Q: The target is a bacterial DUF3795 domain-containing protein: MEFKYDAYCGLYCGACGVLIANERDKLEELAKAWKVEPEKLECHGCKSETSSSFCVSCNIRSCAESKDIDFCFQCEQFPCTRLVEFKNDKYTHHSIILRNLAFIRDKGVGEWLEEQRIRWSCPSCGERFSWYDEICKKCGRKLHNCVNDLKTVQHFEKTEGEPQ

The starting minibinder is: SRILRGMVSPEQALAELSKEYPDIEAIIDALYEFYEELYQKVLAEGSGETFRELRMLELVIDEAHDRLEASQ

Predicted structure:
Amino acid sequence: MEFKYDAYCGLYCGACGVLIANERDKLEELAKAWKVEPEKLECHGCKSETSSSFCVSCNIRSCAESKDIDFCFQCEQFPCTRLVEFKNDKYTHHSIILRNLAFIRDKGVGEWLEEQRIRWSCPSCGERFSWYDEICKKCGRKLHNCVNDLKTVQHFEKTEGEPQ
Amino acid sequence: SRILRGMVSPEQALAELSKEYPDIEAIIDALYEFYEELYQKVLAEGSGETFRELRMLELVIDEAHDRLEASQ
Repeated sequence: MEFKYDAYCGLYCGACGVLIANERDKLEELAKAWKVEPEKLECHGCKSETSSSFCVSCNIRSCAESKDIDFCFQCEQFPCTRLVEFKNDKYTHHSIILRNLAFIRDKGVGEWLEEQRIRWSCPSCGERFSWYDEICKKCGRKLHNCVNDLKTVQHFEKTEGEPQ
Repeated sequence: SRILRGMVSPEQALAELSKEYPDIEAIIDALYEFYEELYQKVLAEGSGETFRELRMLELVIDEAHDRLEASQ
């Protein structure tokens, strides 16, 4: 039952609030807050044997598995319409996935996972935080979260021509 | 990025940048140029020190955005 933090699409599952709740035995608390059954929130990562109901129906995951590839950048269609639509959908934490995939391609998943572990730790106290946390739960510091990542993506798409 | 070397806070970094740039919008543009240069350095070298520099720059960018929003 190992936790896996990389995803085919370039998401970092280690910053997912659902996965963190699994690791910390806080599923019941999260399920109560979200008004869903705890079983629907069981998740050890996109590439694990246990993933949330959201990930089970993911067509990007299904596509990558059918092609026996580890990451979408390994597909000759990359970046495909499905991936680009996912990056640009209503969920802000998806916005960074093409930059993540480029990092993984150039540096490997091991180096990327270490960078992401640091990226999603409070710079003042080291407390791990999730995609949408605005304030560190331990020390109260304002956090650089996925909304800040979106600003970075939007800046470069406006000025340097990164894919939208 | 050399302007940010040795800086311990976003406030200190922005104070130094204010000496070189005319307004907060110009500072934000410069910060993103520094960010991309440092990001490419991370991709080329990947040291722990380079990661920490990138994280500090992100915090400076966030503070600059906060100041721009507060001025509007």

Every structure here, and the effect of every sequence change, is inferred from computer predictions rather than measured.

The first step is L38->A + L59->Y in the binder. L38 has no lasting contact with the target, while L59 rests against the target's P123. What happens?

A: Predicted affinity is about the same, so the starting design remains the template, the best so far and the basis for the next step. A38 still has no partner. Y59 keeps P123, adds the target's L143 and H144, and hydrogen bonds to the H144 backbone, but these extra contacts bring the pair no net gain.

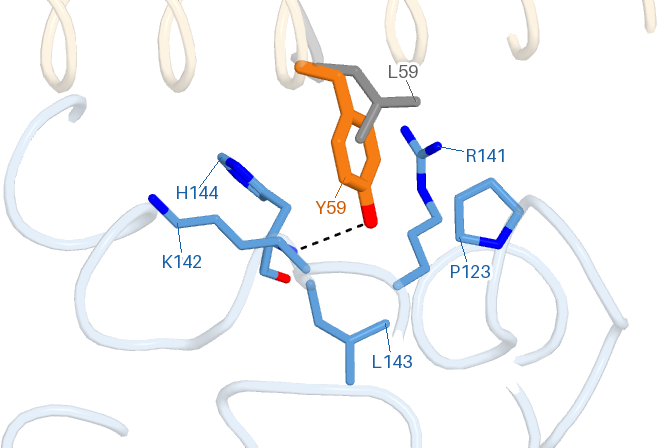
L59->Y, with the old side chain gray, the new one orange, and target residues including P123, L143 and H144 blue. Only one of the repeated predictions is pictured each time, with dashes for its possible hydrogen bonds; some don't hold up in repeat predictions, and the text doesn't count them.

Q: What about D29->L + G46->H + D62->H? D29 grazes the target's H155, and G46 its K107 and E111. D62 lies against the target's H144 and N148, hydrogen bonding to both.

A: Predicted affinity is far lower, and the binder cannot be placed reliably. A bulkier histidine may disrupt the hydrogen bonds at 62, though the other replacements could contribute.

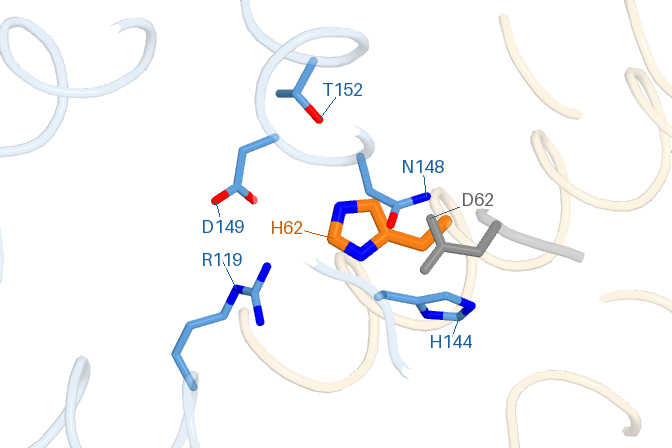
D62->H with target residues including H144, N148 and D149.

Q: In E45->D + E69->Y, E45 only brushes the target's K107, and E69 forms a salt bridge with its K151. How does that fare?

A: It comes out behind in the prediction. D45 still brushes K107, while Y69 has no steady partner. Tyrosine may suit that polar spot poorly, but its effect cannot be separated from the shortening at 45.

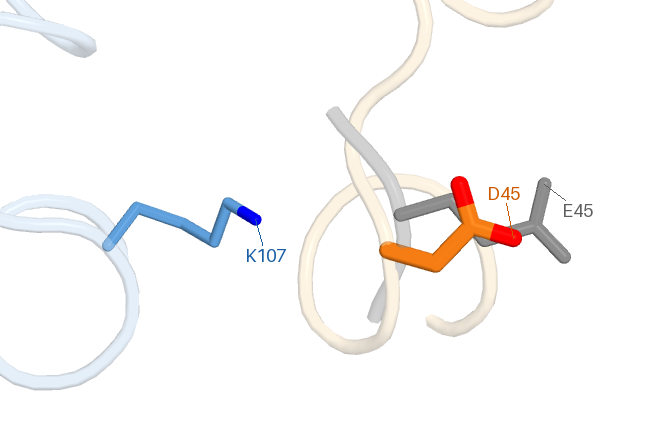
E45->D with the target's K107.

Q: And R55->K + H65->K? R55 forms a salt bridge with the target's E115 and lies against its similarly charged R119. H65 contacts the target's K151.

A: This is computed to be strongly unfavorable, with no dependable bound structure. Lysine keeps the charge at 55 but changes the shape, and at 65 it might repel K151. Either could matter.

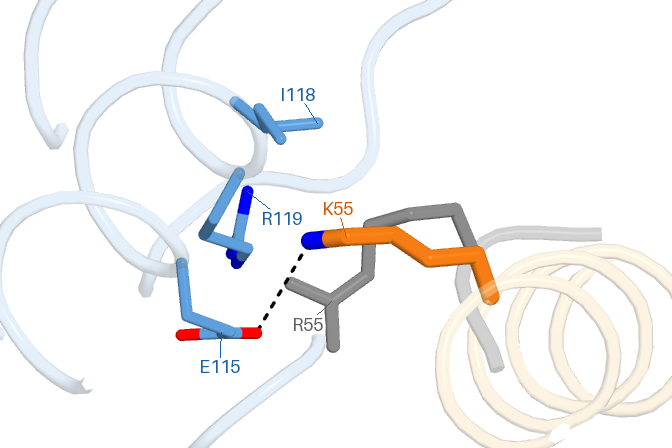
R55->K with the target's E115, I118 and R119.

Q: V42 touches the target's F103, and L59 its P123. What does V42->I + L59->R do?

A: Predicted affinity hardly moves. I42 keeps the hydrophobic contact with F103, while R59 leaves P123 and sits near the target's R141, another positive charge. This suggests that position 59 is tolerant.

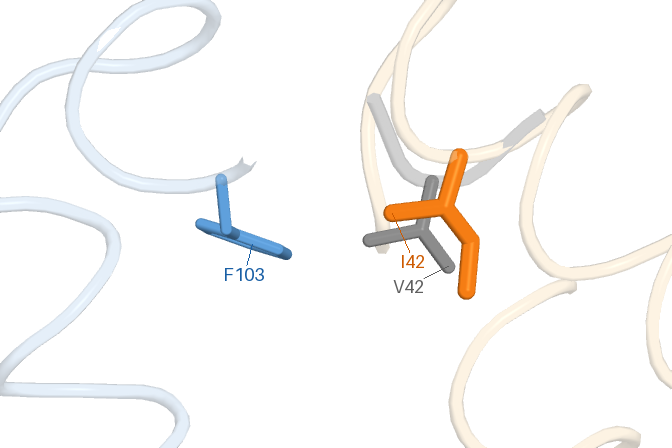
V42->I with the target's F103.

Q: D66 and E69 form salt bridges with the target's K142 and K151, respectively. What comes of D66->Q + E69->D?

A: Predicted affinity is lower. Q66 hydrogen bonds to K142 without pairing charges, and the shorter D69 scarcely reaches K151. Weaker attraction to these lysines is a plausible cause, although the two need not matter equally.

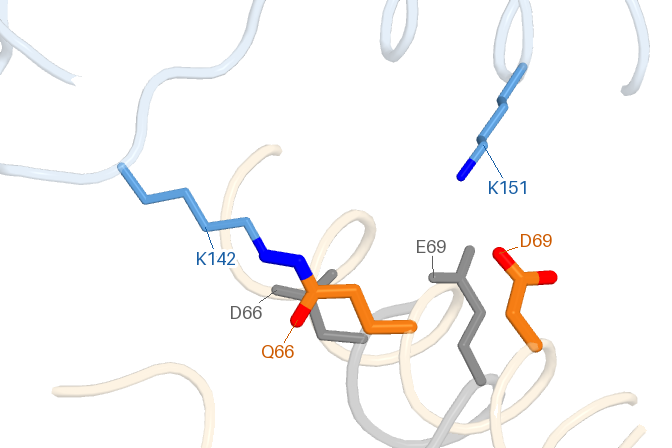
D66->Q + E69->D with the target's K142 and K151.

Q: How about R55->M + L59->W, where R55 meets the target's E115 and R119, and L59 its P123?

A: It falls far behind in the prediction, leaving no trustworthy placement from which to read contacts. Methionine may fit poorly among charged neighbors, or tryptophan may be too bulky.

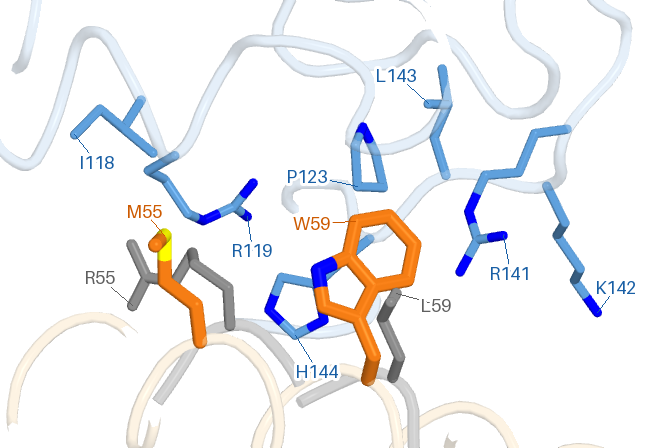
R55->M + L59->W with target residues including R119, P123 and H144.

Q: L59->V + E69->A changes the residues that meet the target's P123 and K151. What is the result?

A: The prediction is essentially level with the template. V59 just skims the target's R141, and A69 has no stable contact. The K151 salt bridge therefore looks dispensable, so its loss alone probably does not explain the earlier setbacks involving 69.

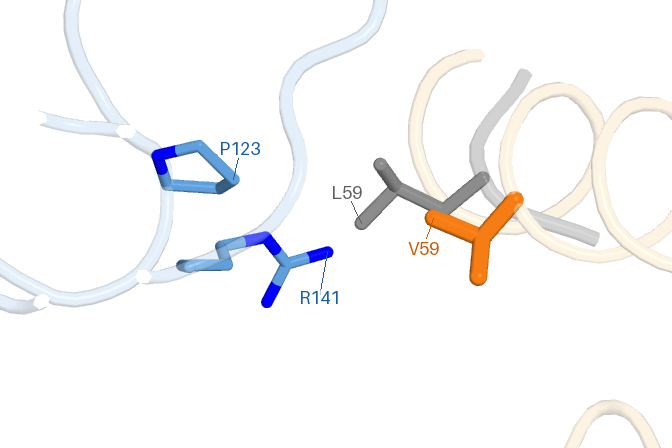
L59->V with the target's P123 and R141.

Q: Next is Y35->E + R55->Q. Y35 lies against the target's T152 and F156, and R55 pairs with its E115. What follows?

A: Predicted affinity is much lower. E35 hardly reaches either partner. Q55 touches the target's P123 and hydrogen bonds to its backbone at I118 and S121, while the binder's F51 gains contact with I118. Trading an aromatic ring for a charge beside F156 seems costly, though Q55 may share the blame.

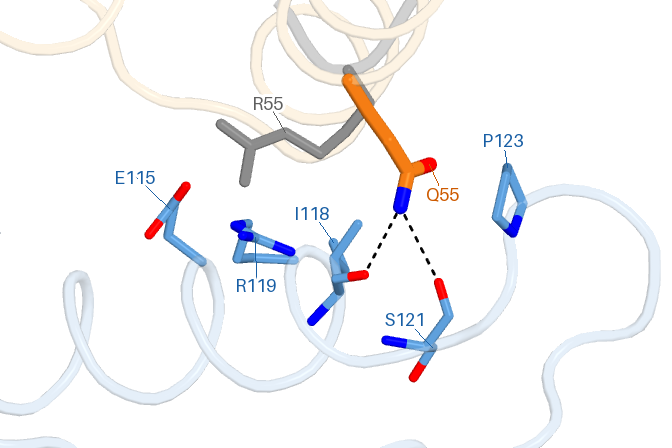
R55->Q with target residues including E115, I118, S121 and P123.

Q: What about D29->L + Y32->F? D29 grazes the target's H155, and Y32 nestles against its T152, H155 and F156.

A: The pair is computed to be unfavorable. Both new residues keep the same partners, so the contacts do not explain it. Perhaps the tyrosine hydroxyl or the aspartate's charge helps indirectly.

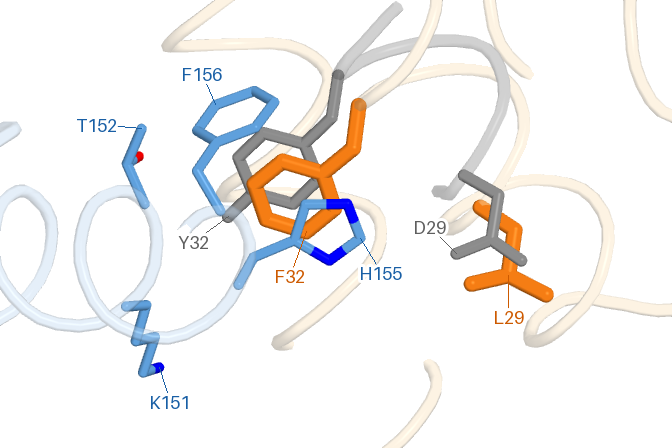
D29->L + Y32->F with the target's K151, T152, H155 and F156.

Q: And G46->M + F51->L + L59->Y? G46, in a loop, brushes the target's K107 and E111. F51 contacts its F103, E111 and E115, and L59 its P123.

A: Predicted affinity is higher, and this becomes the template. M46 lies along E111 and E115, while L51 only skims the target's E115 and I118. Y59 again adds L143 and H144, including the backbone hydrogen bond, and the backbone of the binder's L43 hydrogen bonds to K107. Methionine may help by covering the glutamates' carbon stems, which glycine cannot do, but no replacement is isolated here.

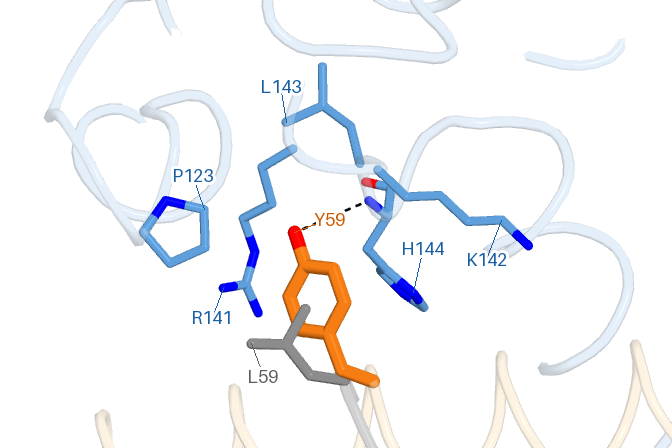
L59->Y with target residues including P123, L143 and H144.

Q: G48->P + V60->A alters two residues in the binder's third helix, neither in steady contact with the target. Does it matter?

A: It comes out ahead in the prediction, and both replacements are carried forward. Neither gains a partner, and the binder loses Y35's contact with the target's T152 and L43's bond to its K107. The contacts offer no explanation, though proline might steady the start of the helix.

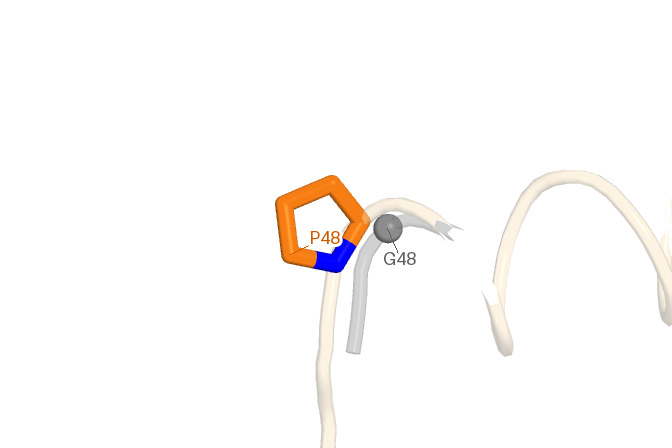
G48->P, with no target residue close enough to draw.

Q: Y32 sits against the target's T152, H155 and F156, and E58 against its H144. How does Y32->I + E58->K do?

A: It is computed to be highly unfavorable, and the binding arrangement becomes uncertain. Isoleucine lacks the broad aromatic face, and lysine reverses the charge beside H144. Either might unsettle the interface.

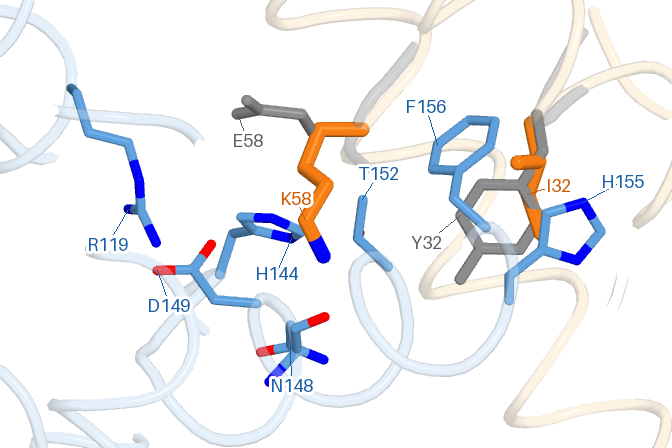
Y32->I + E58->K laid onto the template's pose, with target residues including H144, T152, H155 and F156.

Q: What of L38->A + S47->T? Neither L38, in the second helix, nor S47, in the following loop, consistently touches the target.

A: Predicted affinity is higher, making this the template. Neither new residue gains a steady contact, but the binder's Y35 regains the target's T152, and its L43 the bond to K107. R55's charge is also no longer close to that of the target's R119. A subtle repositioning of the binder may be responsible.

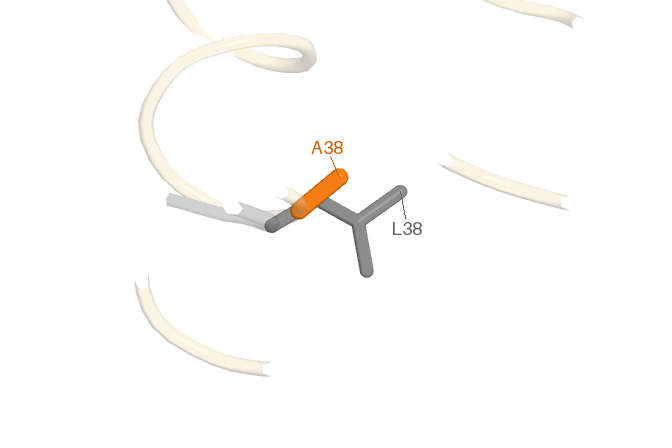
L38->A, with no target residue near enough to show.

Q: M46 now spans the target's E111, E114 and E115, while L54 grazes E115. What happens with M46->S + L54->I?

A: The variant comes out far behind in the prediction. S46 only brushes the target's K107, and I54 has no lasting contact. Serine is probably too short to cover methionine's patch, although isoleucine could also disturb the helix.

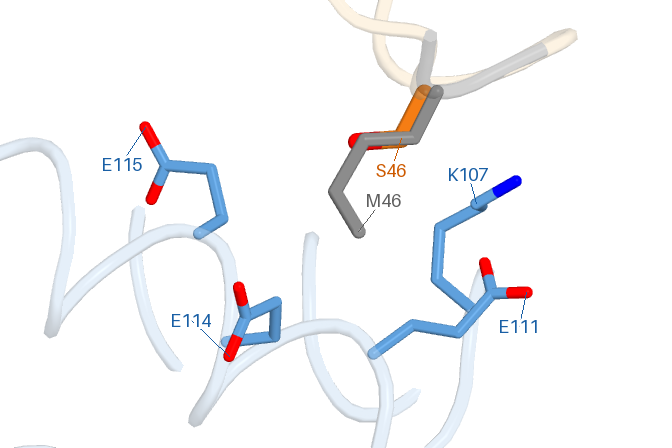
M46->S with the target's K107, E111, E114 and E115.

Q: And A15->T + Y59->E? A15 has no regular partner. Y59 touches the target's P123, R141, L143 and H144, and bonds to the H144 backbone.

A: Predicted affinity is about unchanged, so the template stays. T15 gains no contact, and E59 forms a salt bridge with R141, which may make up for the lost ring.

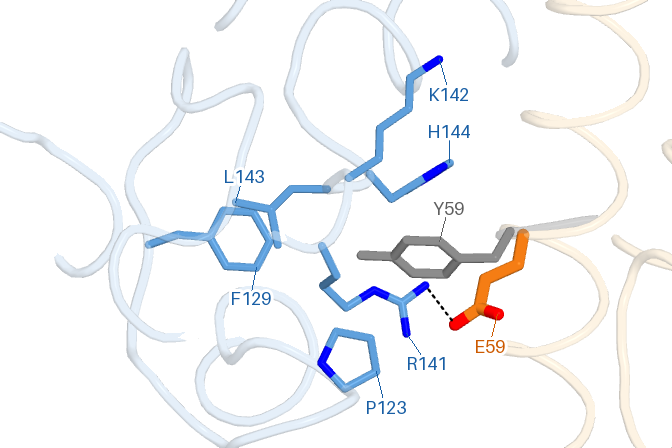
Y59->E with target residues including P123, R141 and H144.

Q: R55 and D66 form salt bridges with the target's E115 and K142, respectively. What does R55->E + D66->E give?

A: It is computed to be roughly neutral. E55 gives up E115 and touches the target's P123, while E66 keeps its salt bridge and also lies against K142. Arginine at 55 thus appears nonessential in this template, unless E66 is masking a cost.

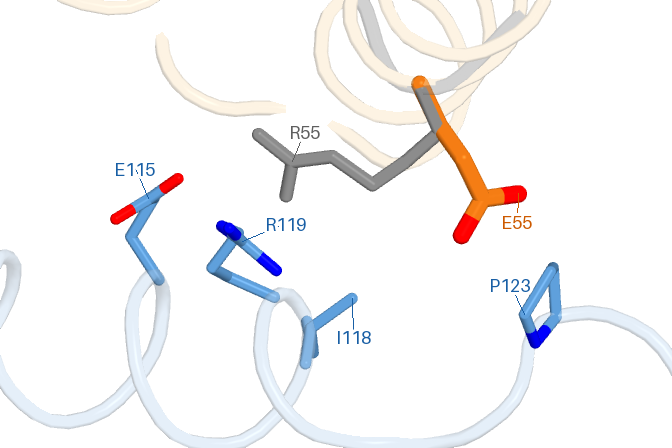
R55->E with the target's E115, I118, R119 and P123.

Q: How about Y32->S + Y35->L? Both tyrosines contact the target's T152 and F156, and Y32 also meets its H155.

A: Predicted affinity is far lower. S32 keeps only H155 and L35 only T152, although the binder's Y39 picks up the target's R99. Both positions lose F156, suggesting that aromatic coverage there matters.

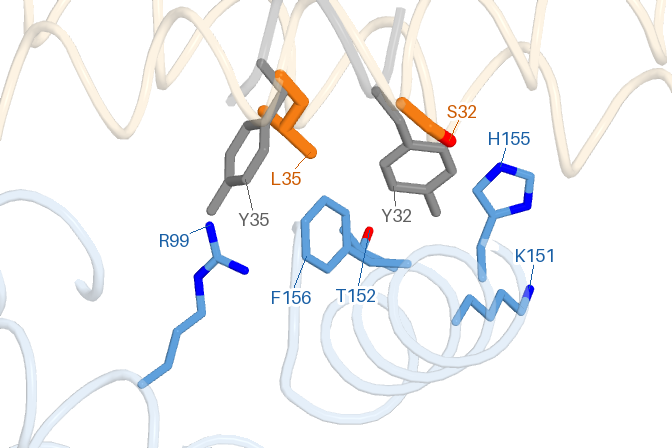
Y32->S + Y35->L with target residues including T152, H155 and F156.

Q: In R5->E + A44->E + Y59->Q, R5 has no steady partner, A44 skims the target's K107, and Y59 meets its P123, R141, L143 and H144. What is the effect?

A: The prediction shows little difference. E5 stays uninvolved, E44 still skims K107, and Q59 hydrogen bonds to R141. The binder's D29 gains the target's H155, while its Y35 loses F156. Again, a polar contact seems able to stand in for the ring at 59.

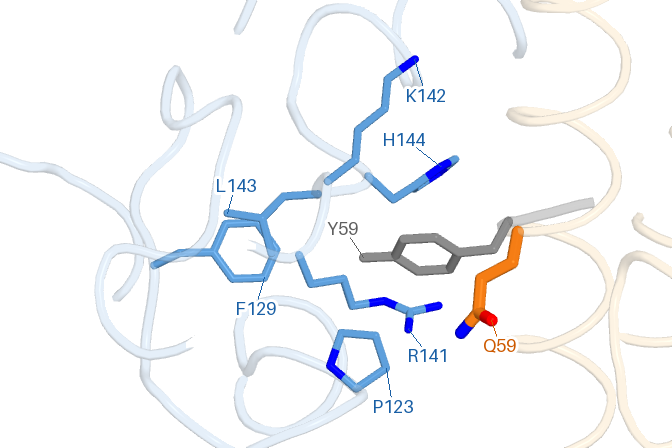
Y59->Q with target residues including P123, R141 and H144.

Q: Which design is best overall?

A: It is the template carrying L38->A + G46->M + S47->T + G48->P + F51->L + L59->Y + V60->A. Its predicted affinity is far higher than the starting design's, and its interface is modelled with confidence.

Its sequence is: SRILRGMVSPEQALAELSKEYPDIEAIIDALYEFYEEAYQKVLAEMTPETLRELRMLEYAIDEAHDRLEASQ

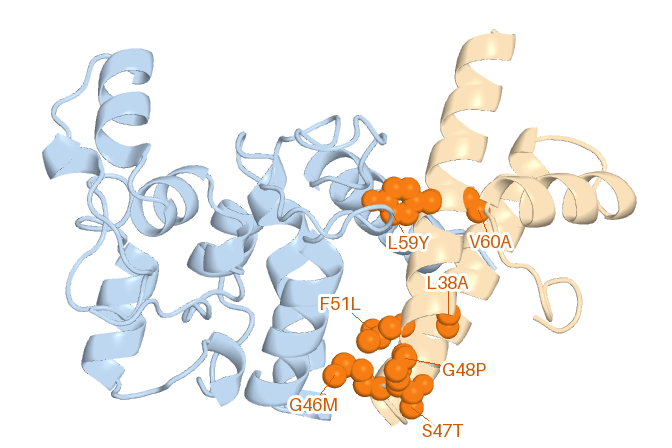
The whole final complex, with the target pale blue, the binder pale orange, and side chains that differ from the start as orange spheres.

Q: What does this target want from a binder?

A: The predictions favor tyrosines at binder positions 32 and 35 against the target's T152 and F156, and hydrophobic side chains at 39, 42 and 43 around its F103. They also favor a long nonpolar residue at 46, lying across the target's E111, E114 and E115. Among polar contacts, they favor keeping aspartate at 62 to hydrogen bond with the target's H144 and N148, and an acid at 66 for its K142. The binder's E36 and R55 add salt bridges to the target's R99 and E115, though the need for R55 is unsettled.

Binder position 59 accepts varied side chains, 69 can apparently do without its charge, and replacements outside the contact surface can raise predicted affinity. The predictions argue against stripping the aromatic rings, shrinking 46, putting histidine at 62, or placing lysine at 58 or 65. Since every step combines replacements, these preferences for individual positions remain inferences.